# Designing a minibinder against a bacterial DUF4265 domain-containing protein

This site on a bacterial DUF4265 domain-containing protein posed a problem of mixed chemistry. Its strands and loops presented leucine, valine and proline alongside hydroxyl groups and positively charged side chains. Covering nonpolar surface is generally favorable, but a polar group that loses its water needs a new partner in return.

The target sequence was: MTSLHYLEFHPADHPVYLKKIGNWVITFLSPREDLTHIQLAITSVLPRQVSENLQPVRIIIDQTEIENRWLIQQIICYNSAQGKDELFSCSDAIGIKVIENLIEEFNKYDVELSLI

The starting design, a helical minibinder of 73 residues, was: SPPTKEEIKEEFEEILDEIVEAYKNGEISEEELYDEMADALMEIIKKYSYYFAENPQDLFDITDFYNKVVNSV

In silico complex, binder last:
């Protein structure tokens, strides 16, 4: 199974992409001249659930050859058990699970974030 | 003159404090609390979008601050 994850969105008309998707606020910061390696800040509107040790906070995405399709490369999660941020590749089993949970959440609101 | 990170954060903190106080006083529901806090985050980022485009680490400082507030209510 190929573990490539994509985010599809159209760039905003202003310098910061900004969107609320269900319980998430999504921003991406791209210098206008460099869209190949960008970070999305993903922020939960709701407080962290006690039973979940990993809360996604940032996604690192790359531009693809397909317009408005962005390859998810890495995810940064706050690890509440260790009190620090951890970086996971999308090839890691933990990273895949976190991304799959995000896909399930975003699909509730018809935002296309898919495994390909 | 352009704003500083400290000025933006202070403006955001004032807005969040008012929302949290309204919730603590029973003026808004828990659902309204989180909706209004999220709206405030969206508005502060939109208002200062040109600043954050040139200072991306400061945006992460703002979202980290938001996470601290939402988890402490």
């Amino acid at each position: 199974m190929t573990s490539l994850h994509y985010l599809e969105f159209h760039p905003a008309d202003h310098p910061v992409y900004l969107k609320k998707i269900g319980n998430w606020v999504i921003t991406f910061l791209s210098p206008r001249e460099d869209l190949t390696h960008i970070q999305l800040a993903i922020t939960s509107v709701l407080p962290r659930q006690v039973s979940e040790n990993l809360q996604p906070v940032r996604i690192i995405i790359d531009q693809t050859e397909i317009e408005n399709r962005w390859l998810i490369q890495q995810i940064i999660c706050y690890n509440s058990a260790q009190g620090k941020d951890e970086l996971f590749s999308c090839s890691d089993a933990i990273g895949i699970k976190v991304i799959e949970n995000l896909i399930e959440e975003f699909n509730k609101y018809d935002v296309e974030l898919s495994l390909i | 003159s352009p704003p500083t990170k400290e000025e933006i954060k202070e403006e955001f903190e004032e807005i969040l404090d008012e929302i949290v106080e309204a919730y603590k006083n029973g003026e808004i529901s828990e659902e309204e609390l989180y909706d209004e806090m999220a709206d405030a985050l969206m508005e502060i980022i939109k208002k200062y979008s040109y600043y954050f485009a040139e200072n991306p680490q400061d945006l992460f400082d703002i979202t980290d601050f938001y996470n601290k507030v939402v988890n402490s209510v």

All structures and effects on binding described here came from computation, not measurement. Each candidate was made from the best design so far and compared with it. Residues of the target are always labeled as such, and all others belong to the binder.

1. Tyr66Trp gave a binder predicted to hold more loosely than the starting design. Tyr66, on helix 3, had rested against target Thr43, whereas the tryptophan variant could not be placed reliably on the target. The larger ring may have been hard to accommodate, although there were no dependable contacts to confirm this. Tyrosine stayed.

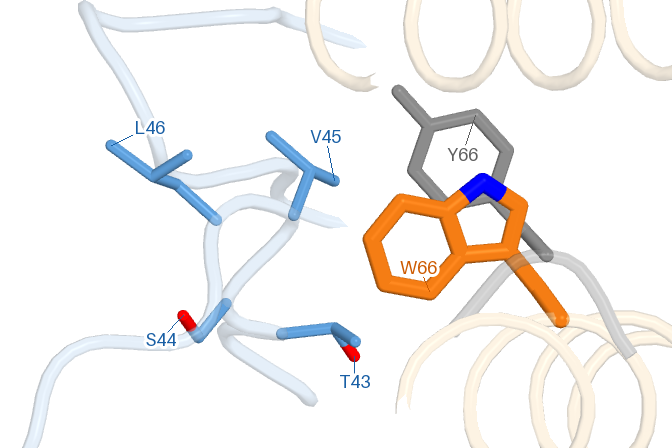
Tyr66Trp near target Thr43, Ser44, Val45 and Leu46, with the old side chain in gray, the new one in orange and target residues in blue. The close-ups each come from a single predicted structure, whose polar contacts are dashed; the discussion ignores those that don't recur across predictions.

2. Carrying Ala38Gln, the binder was predicted to bind less readily. The methyl group of Ala38, on helix 2, had sat against target Val45, and with glutamine the arrangement of the complex became uncertain. A longer, polar side chain plausibly suited this close nonpolar contact poorly, and alanine was retained.

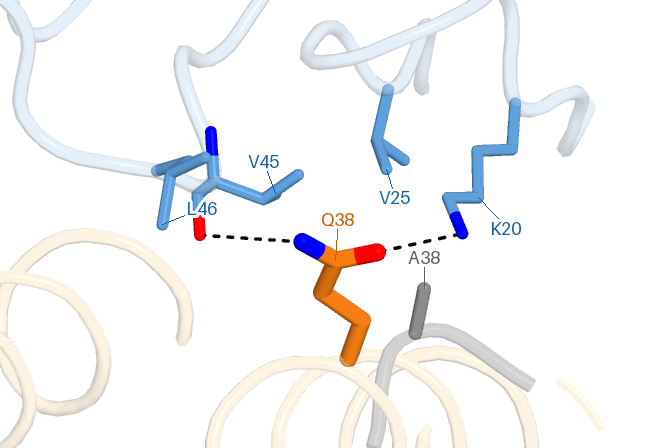
Ala38Gln with target Lys20, Val25, Val45 and Leu46.

3. With Tyr50Trp, the binder ranked alongside the starting design in predicted binding. Tyr50, on helix 2, had leaned on target Pro15, while tryptophan found no lasting partner. Losing that contact at no clear cost suggested that it contributed little. The change was not kept.

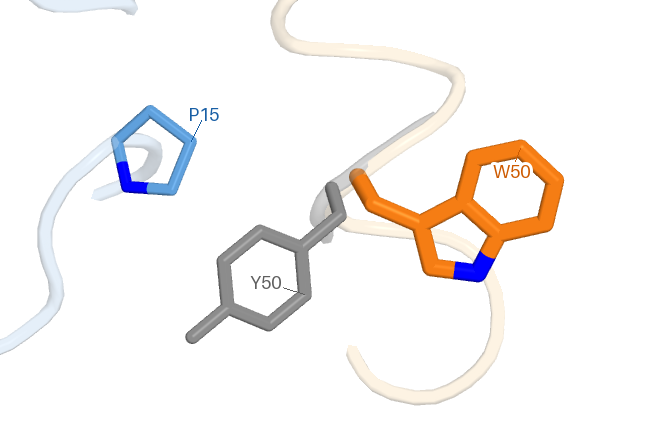
Tyr50Trp with target Pro15.

4. When Asn67Gln was modeled, the complex was stabilized. Asn67, on helix 3, had only grazed target Thr43, Ser44 and Val57. Glutamine carries the same amide one carbon farther out, and it formed a hydrogen bond to the backbone of target Ser44. The extra reach probably accounted for the gain, which came even though Phe60 lost contact with target Leu29. This candidate became the best design so far.

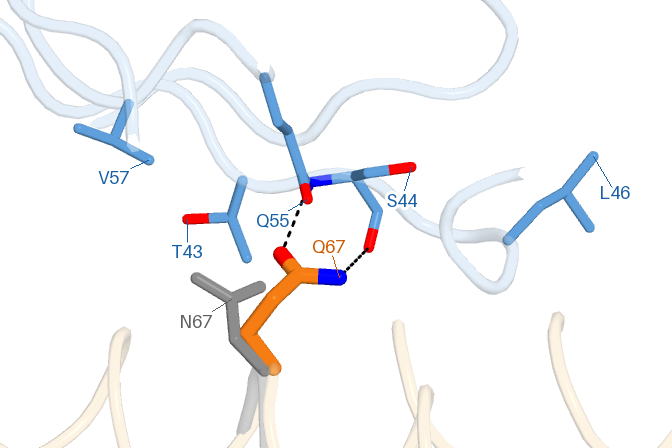
Asn67Gln among target Thr43, Ser44, Leu46, Gln55 and Val57.

5. Against the best design so far, Glu30Lys/Leu41Tyr/Phe60Asn won on predicted affinity. On helix 2, position 30 had no regular partner before or after, while Tyr41 kept leucine's contacts with target Val25 and Thr43 and added a hydrogen bond to that threonine. On helix 3, Phe60 had lain against target Gln39, Ala41 and Arg58, whereas Asn60 hydrogen-bonded to the arginine. Thr63 and Gln67 also settled against target Thr43, and Gln67 gave up its bond to target Ser44. Better pairing of polar groups may have helped, but no single change could be credited. All three were carried forward.

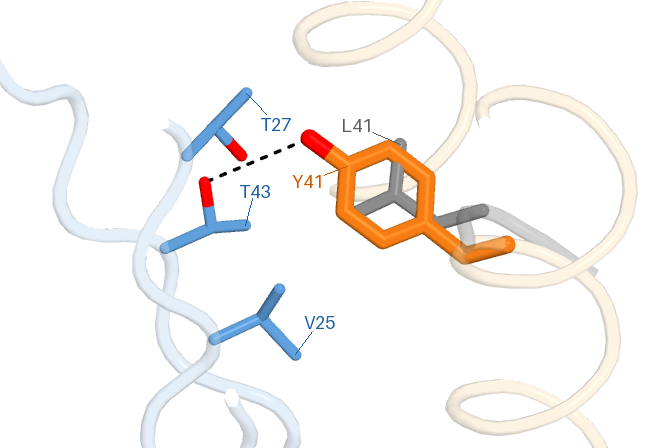
Leu41Tyr with target Val25, Thr27 and Thr43.

6. Ala53Ile produced a binder predicted to be tighter than the best design so far. Ala53, on helix 2, had brushed target Pro15, and isoleucine instead lightly touched target Val16 and Leu29. Elsewhere, the Asp35 backbone gained a hydrogen bond to target Lys20, and Tyr50 left target Pro15. A larger aliphatic group may have suited the nonpolar patch, though such faint contacts explained the gain only partly. Isoleucine was kept.

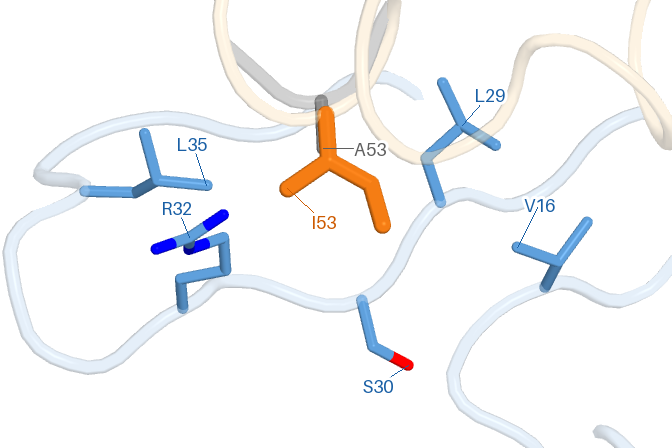
Ala53Ile near target Val16, Leu29, Ser30, Arg32 and Leu35, with the old binder laid onto the new pose.

7. Given Gln67Val, the binder was expected to bind far less readily. By this stage Gln67 lay against target Thr43 and hydrogen-bonded to the backbone of target Val57. Valine touched target Val57, but its side chain could not make that bond, and Asn71 also lost its bond to the backbone of target Arg48. Together with the asparagine result, this suggested that the position needed both length and polarity. Glutamine stayed.

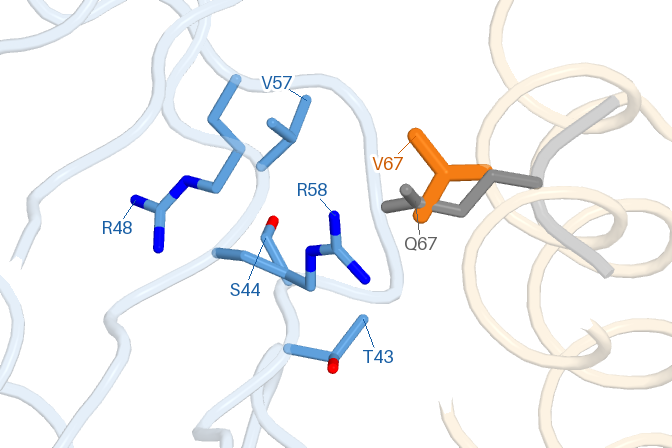
Gln67Val among target Thr43, Ser44, Arg48, Val57 and Arg58.

8. With Asp39Gln, predicted binding ranked level with the best design so far. Asp39, on helix 2, had formed a salt bridge with target Lys20, which the neutral glutamine scarcely reached. Meanwhile Ala38 met that lysine and Tyr41 regained a hydrogen bond to target Thr43. Either the bridge was worth little or such adjustments offset its loss. Aspartate was retained.

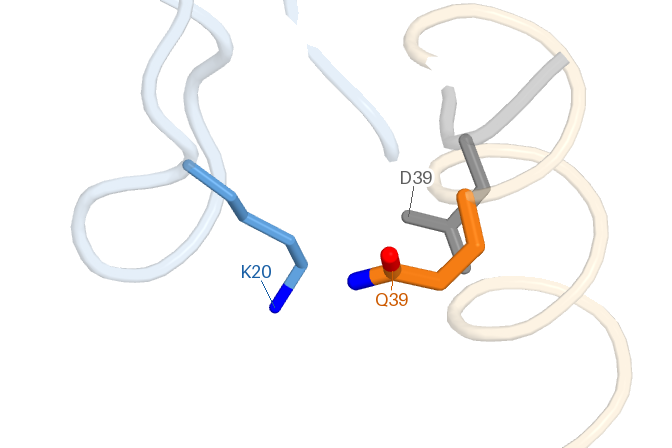
Asp39Gln with target Lys20.

9. When Leu59Val was modeled, the stability of the complex was essentially unaffected. Both side chains, on helix 3, made contact with target Leu29. Ile53 gained a contact with target Val16, while Ile45 lost one with target Thr27. The shorter aliphatic group apparently served about as well, and the design kept leucine.

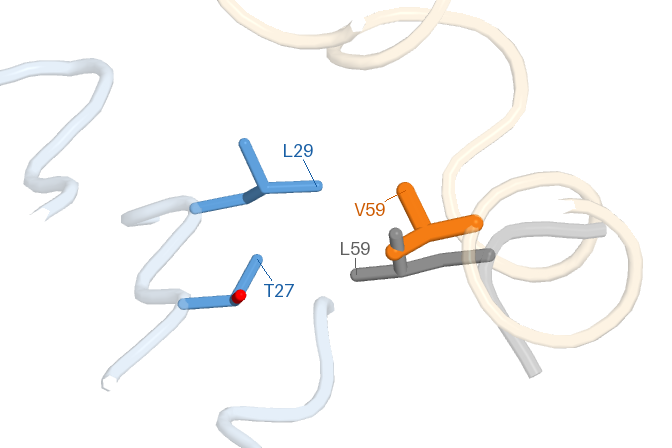
Leu59Val with target Thr27 and Leu29.

10. Against the best design so far, Asp35His tied on computed affinity. Asp35, on helix 2, had held target Lys20 through a salt bridge and a backbone hydrogen bond. Histidine hydrogen-bonded to target Lys20 and Asn23 and lay against target Lys20 and Val45. On helix 3, however, Asp64 lost its salt bridge to target Arg58 and Gln67 its bond to target Val57. Gains and losses may have canceled, and the change was set aside.

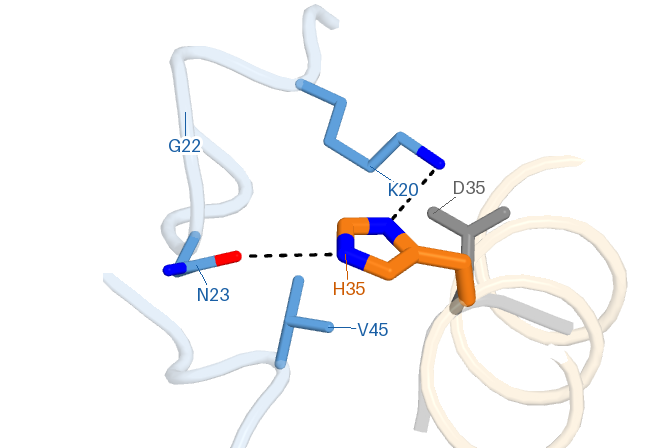
Asp35His with target Lys20, Gly22, Asn23 and Val45.

11. Ser49Phe left the binder with a predicted hold far looser than that of the best design so far. Serine and phenylalanine both touched target Val16 from helix 2, and the Asp35 backbone lost its bond to target Lys20. These contacts did not explain so large a drop, although the bulky ring might have disturbed how the helix sat. Serine stayed.

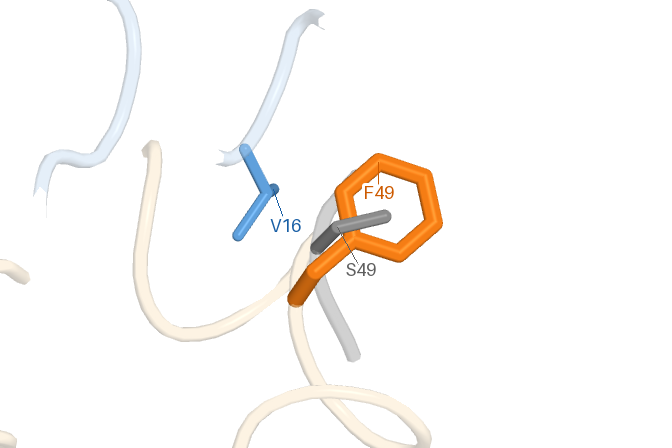
Ser49Phe with target Val16.

12. Bearing Pro56Arg, the binder was predicted to bind more readily. Pro56, on helix 3, had only skimmed target His37 and Gln39, whereas arginine rested against that glutamine. Ile45 gained a contact with target Leu29 as Leu59 lost its own, and Ser49 eased away from target Val16. A long, flexible side chain with a polar tip may have fitted this loop better. Arginine was carried forward.

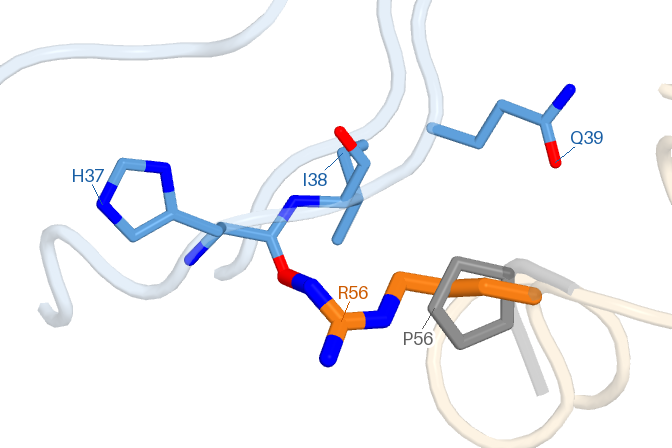
Pro56Arg with target His37, Ile38 and Gln39.

13. With Ser49Leu, the binder ranked far below the best design so far in predicted binding. Serine now made only glancing contact with target Val16 and Leu29. Leucine pressed against that valine, but the Asp35 backbone bond to target Lys20 and the Ile45 contact with target Thr27 disappeared. As with phenylalanine, nonpolar bulk was costly, suggesting a need for something small or polar here. The change was dropped.

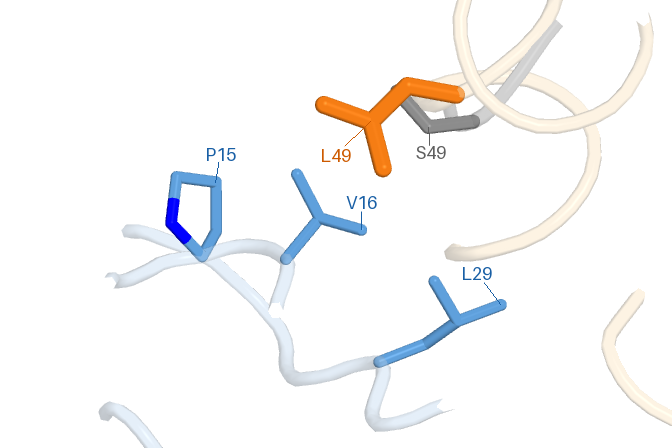
Ser49Leu with target Pro15, Val16 and Leu29.

14. When Tyr34Arg was modeled, the complex was greatly destabilized. The tyrosine, on helix 2, had lain against target Pro47, while arginine met target Leu46 instead. Gln67 switched its backbone partner from target Val57 to target Ser44, and the hydrogen bonds from Asn71 to target Arg48 and from Asp35 to target Lys20 were lost. Aromatic rings pair well with proline, and a positive charge probably made a poor substitute on this nonpolar stretch of loop. Tyrosine stayed.

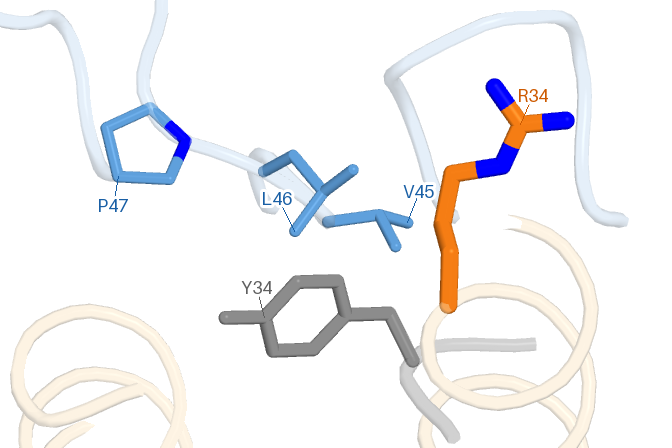
Tyr34Arg with target Val45, Leu46 and Pro47.

15. Compared with the best design so far, Thr63Glu tied on predicted affinity. Thr63, on helix 3, had touched target Thr43 and Arg58. Glutamate added a hydrogen bond to the former and made a salt bridge with the latter, while Ile45 and Ile53 lost contact with target Leu29 and Pro31, respectively. Those losses, or the cost of stripping water from a carboxylate, may have absorbed the benefit. Threonine was retained.

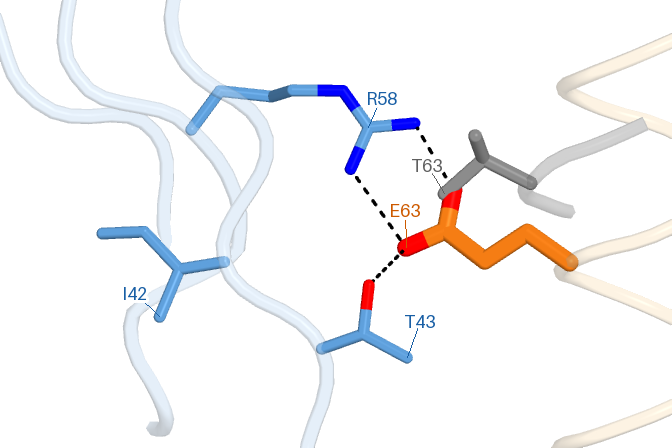
Thr63Glu with target Ile42, Thr43 and Arg58.

16. Thr63Gln gave a binder computed to be on par with the best design so far. Unlike threonine, glutamine hydrogen-bonded to target Thr43 and Arg58 and to the backbone of target Ile42 and Val57. On helix 2, though, the Asp39 salt bridge and the Asp35 backbone bond to target Lys20 were lost. New hydrogen bonds largely replace bonds to water, which may be why a richer network again brought no net gain. The change was not adopted.

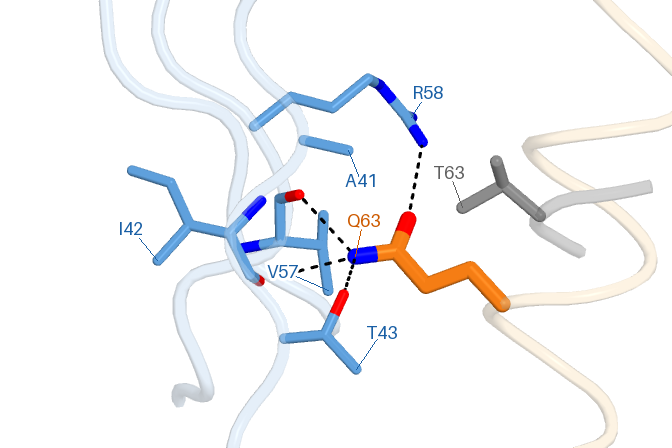
Thr63Gln among target Ala41, Ile42, Thr43, Val57 and Arg58.

17. Carrying Arg56Tyr, the binder was expected to bind less readily. Arginine's contact with target Gln39 vanished, and tyrosine found nothing consistent in its place. Ile53 also parted from target Pro31, and Thr63 from target Arg58. Size alone therefore seemed insufficient, and the stiff ring, like proline, perhaps could not follow the loop as arginine did. Arginine stayed.

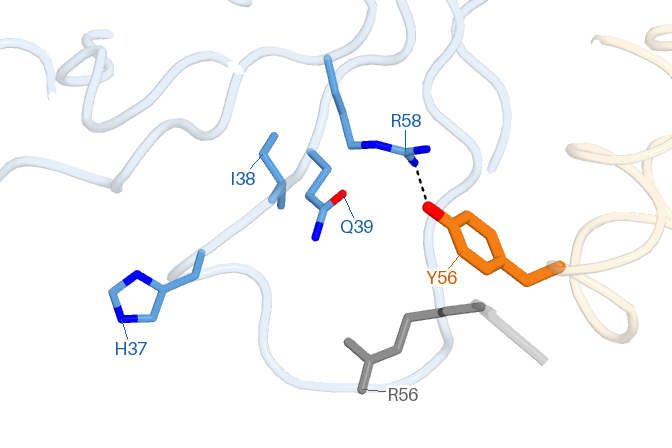
Arg56Tyr with target His37, Ile38, Gln39 and Arg58.

18. With Ala38Lys/Arg56Gln/Tyr66Val, predicted binding ranked far below the best design so far. The replaced residues had contacted target Val45, Gln39 and Thr43, respectively, and the variant yielded no trustworthy arrangement on the target. Crowding at position 38 or loss of the ring at position 66 could have contributed, but the three effects could not be separated. None of the changes was kept.

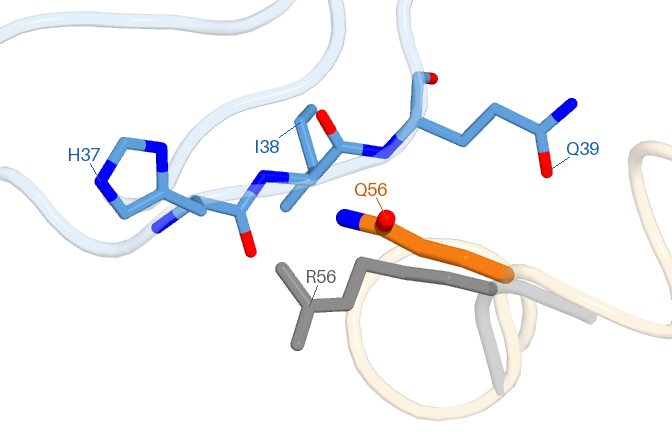
Arg56Gln near target His37, Ile38 and Gln39, with the variant laid onto the earlier design's pose.

19. When Asp39Lys/Arg56Gln/Asp64His was modeled, the complex was strongly destabilized. The salt bridges from Asp39 to target Lys20 and from Asp64, on helix 3, to target Arg58 both disappeared, as did the one from Asp35 to target Lys20. Lys39 found no stable partner, and Gln56 traded target Gln39 for a faint touch on target Leu29. His64 lay against target Val57 and Tyr78 and hydrogen-bonded to target Asp85. Removing negative charge opposite a basic surface was a plausible cause, although no change was isolated. All three were discarded.

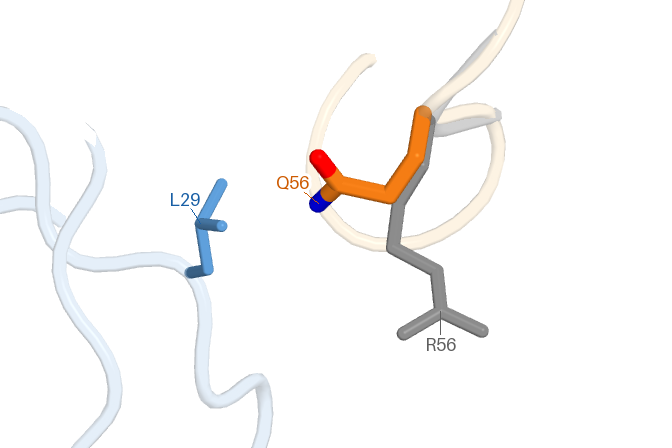
Arg56Gln near target Leu29, with the old binder laid onto the new pose.

The best design overall was candidate 12, which carried Glu30Lys/Leu41Tyr/Ala53Ile/Pro56Arg/Phe60Asn/Asn67Gln relative to the start. It was predicted to bind far better than the starting design, and its interface was modeled with confidence.

Its sequence was: SPPTKEEIKEEFEEILDEIVEAYKNGEISKEELYDEMADAYMEIIKKYSYYFIENRQDLNDITDFYQKVVNSV

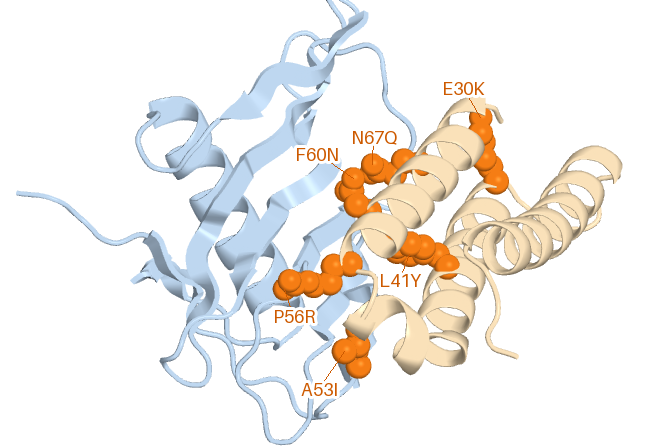
The whole final complex, with the target in pale blue, the binder in pale orange and the side chains that differ from the start as orange spheres.

Along helix 2, the predictions favored largely nonpolar coverage of the target. An aromatic Tyr34 met target Pro47, a small Ala38 fitted against target Val45, and Tyr41 and Met42 covered target Val25. The aliphatic Ile45 and Ile53 shared target Leu29, with the former also reaching target Leu18 and Thr27 and the latter target Pro31. Asp35 and Asp39 paired with target Lys20, although each tolerated a neutral replacement on its own.

Along helix 3, they favored mostly polar side chains with suitable reach. The clearest cases were the long amide of Gln67, which bonded to target Arg58 and the backbone of target Val57, and the flexible Arg56 against target Gln39. Asn60 and Asp64 also engaged target Arg58, Asn71 bonded to the backbone of target Arg48, and Tyr66 and Val70 rested on target Thr43 and Pro47, respectively. Positions 50, 59 and 63 accepted the alternatives tried without gaining from them.

The predictions disfavored bulky nonpolar groups at position 49, valine at 67, arginine at 34, glutamine at 38, tyrosine at 56 and tryptophan at 66. More tentatively, they argued against removing the acidic partners of target Lys20 and Arg58 together. Overall, they favored keeping both helices seated on the target, since extra hydrogen bonds at one position brought no gain when contacts elsewhere were given up in the changes at positions 35 and 63.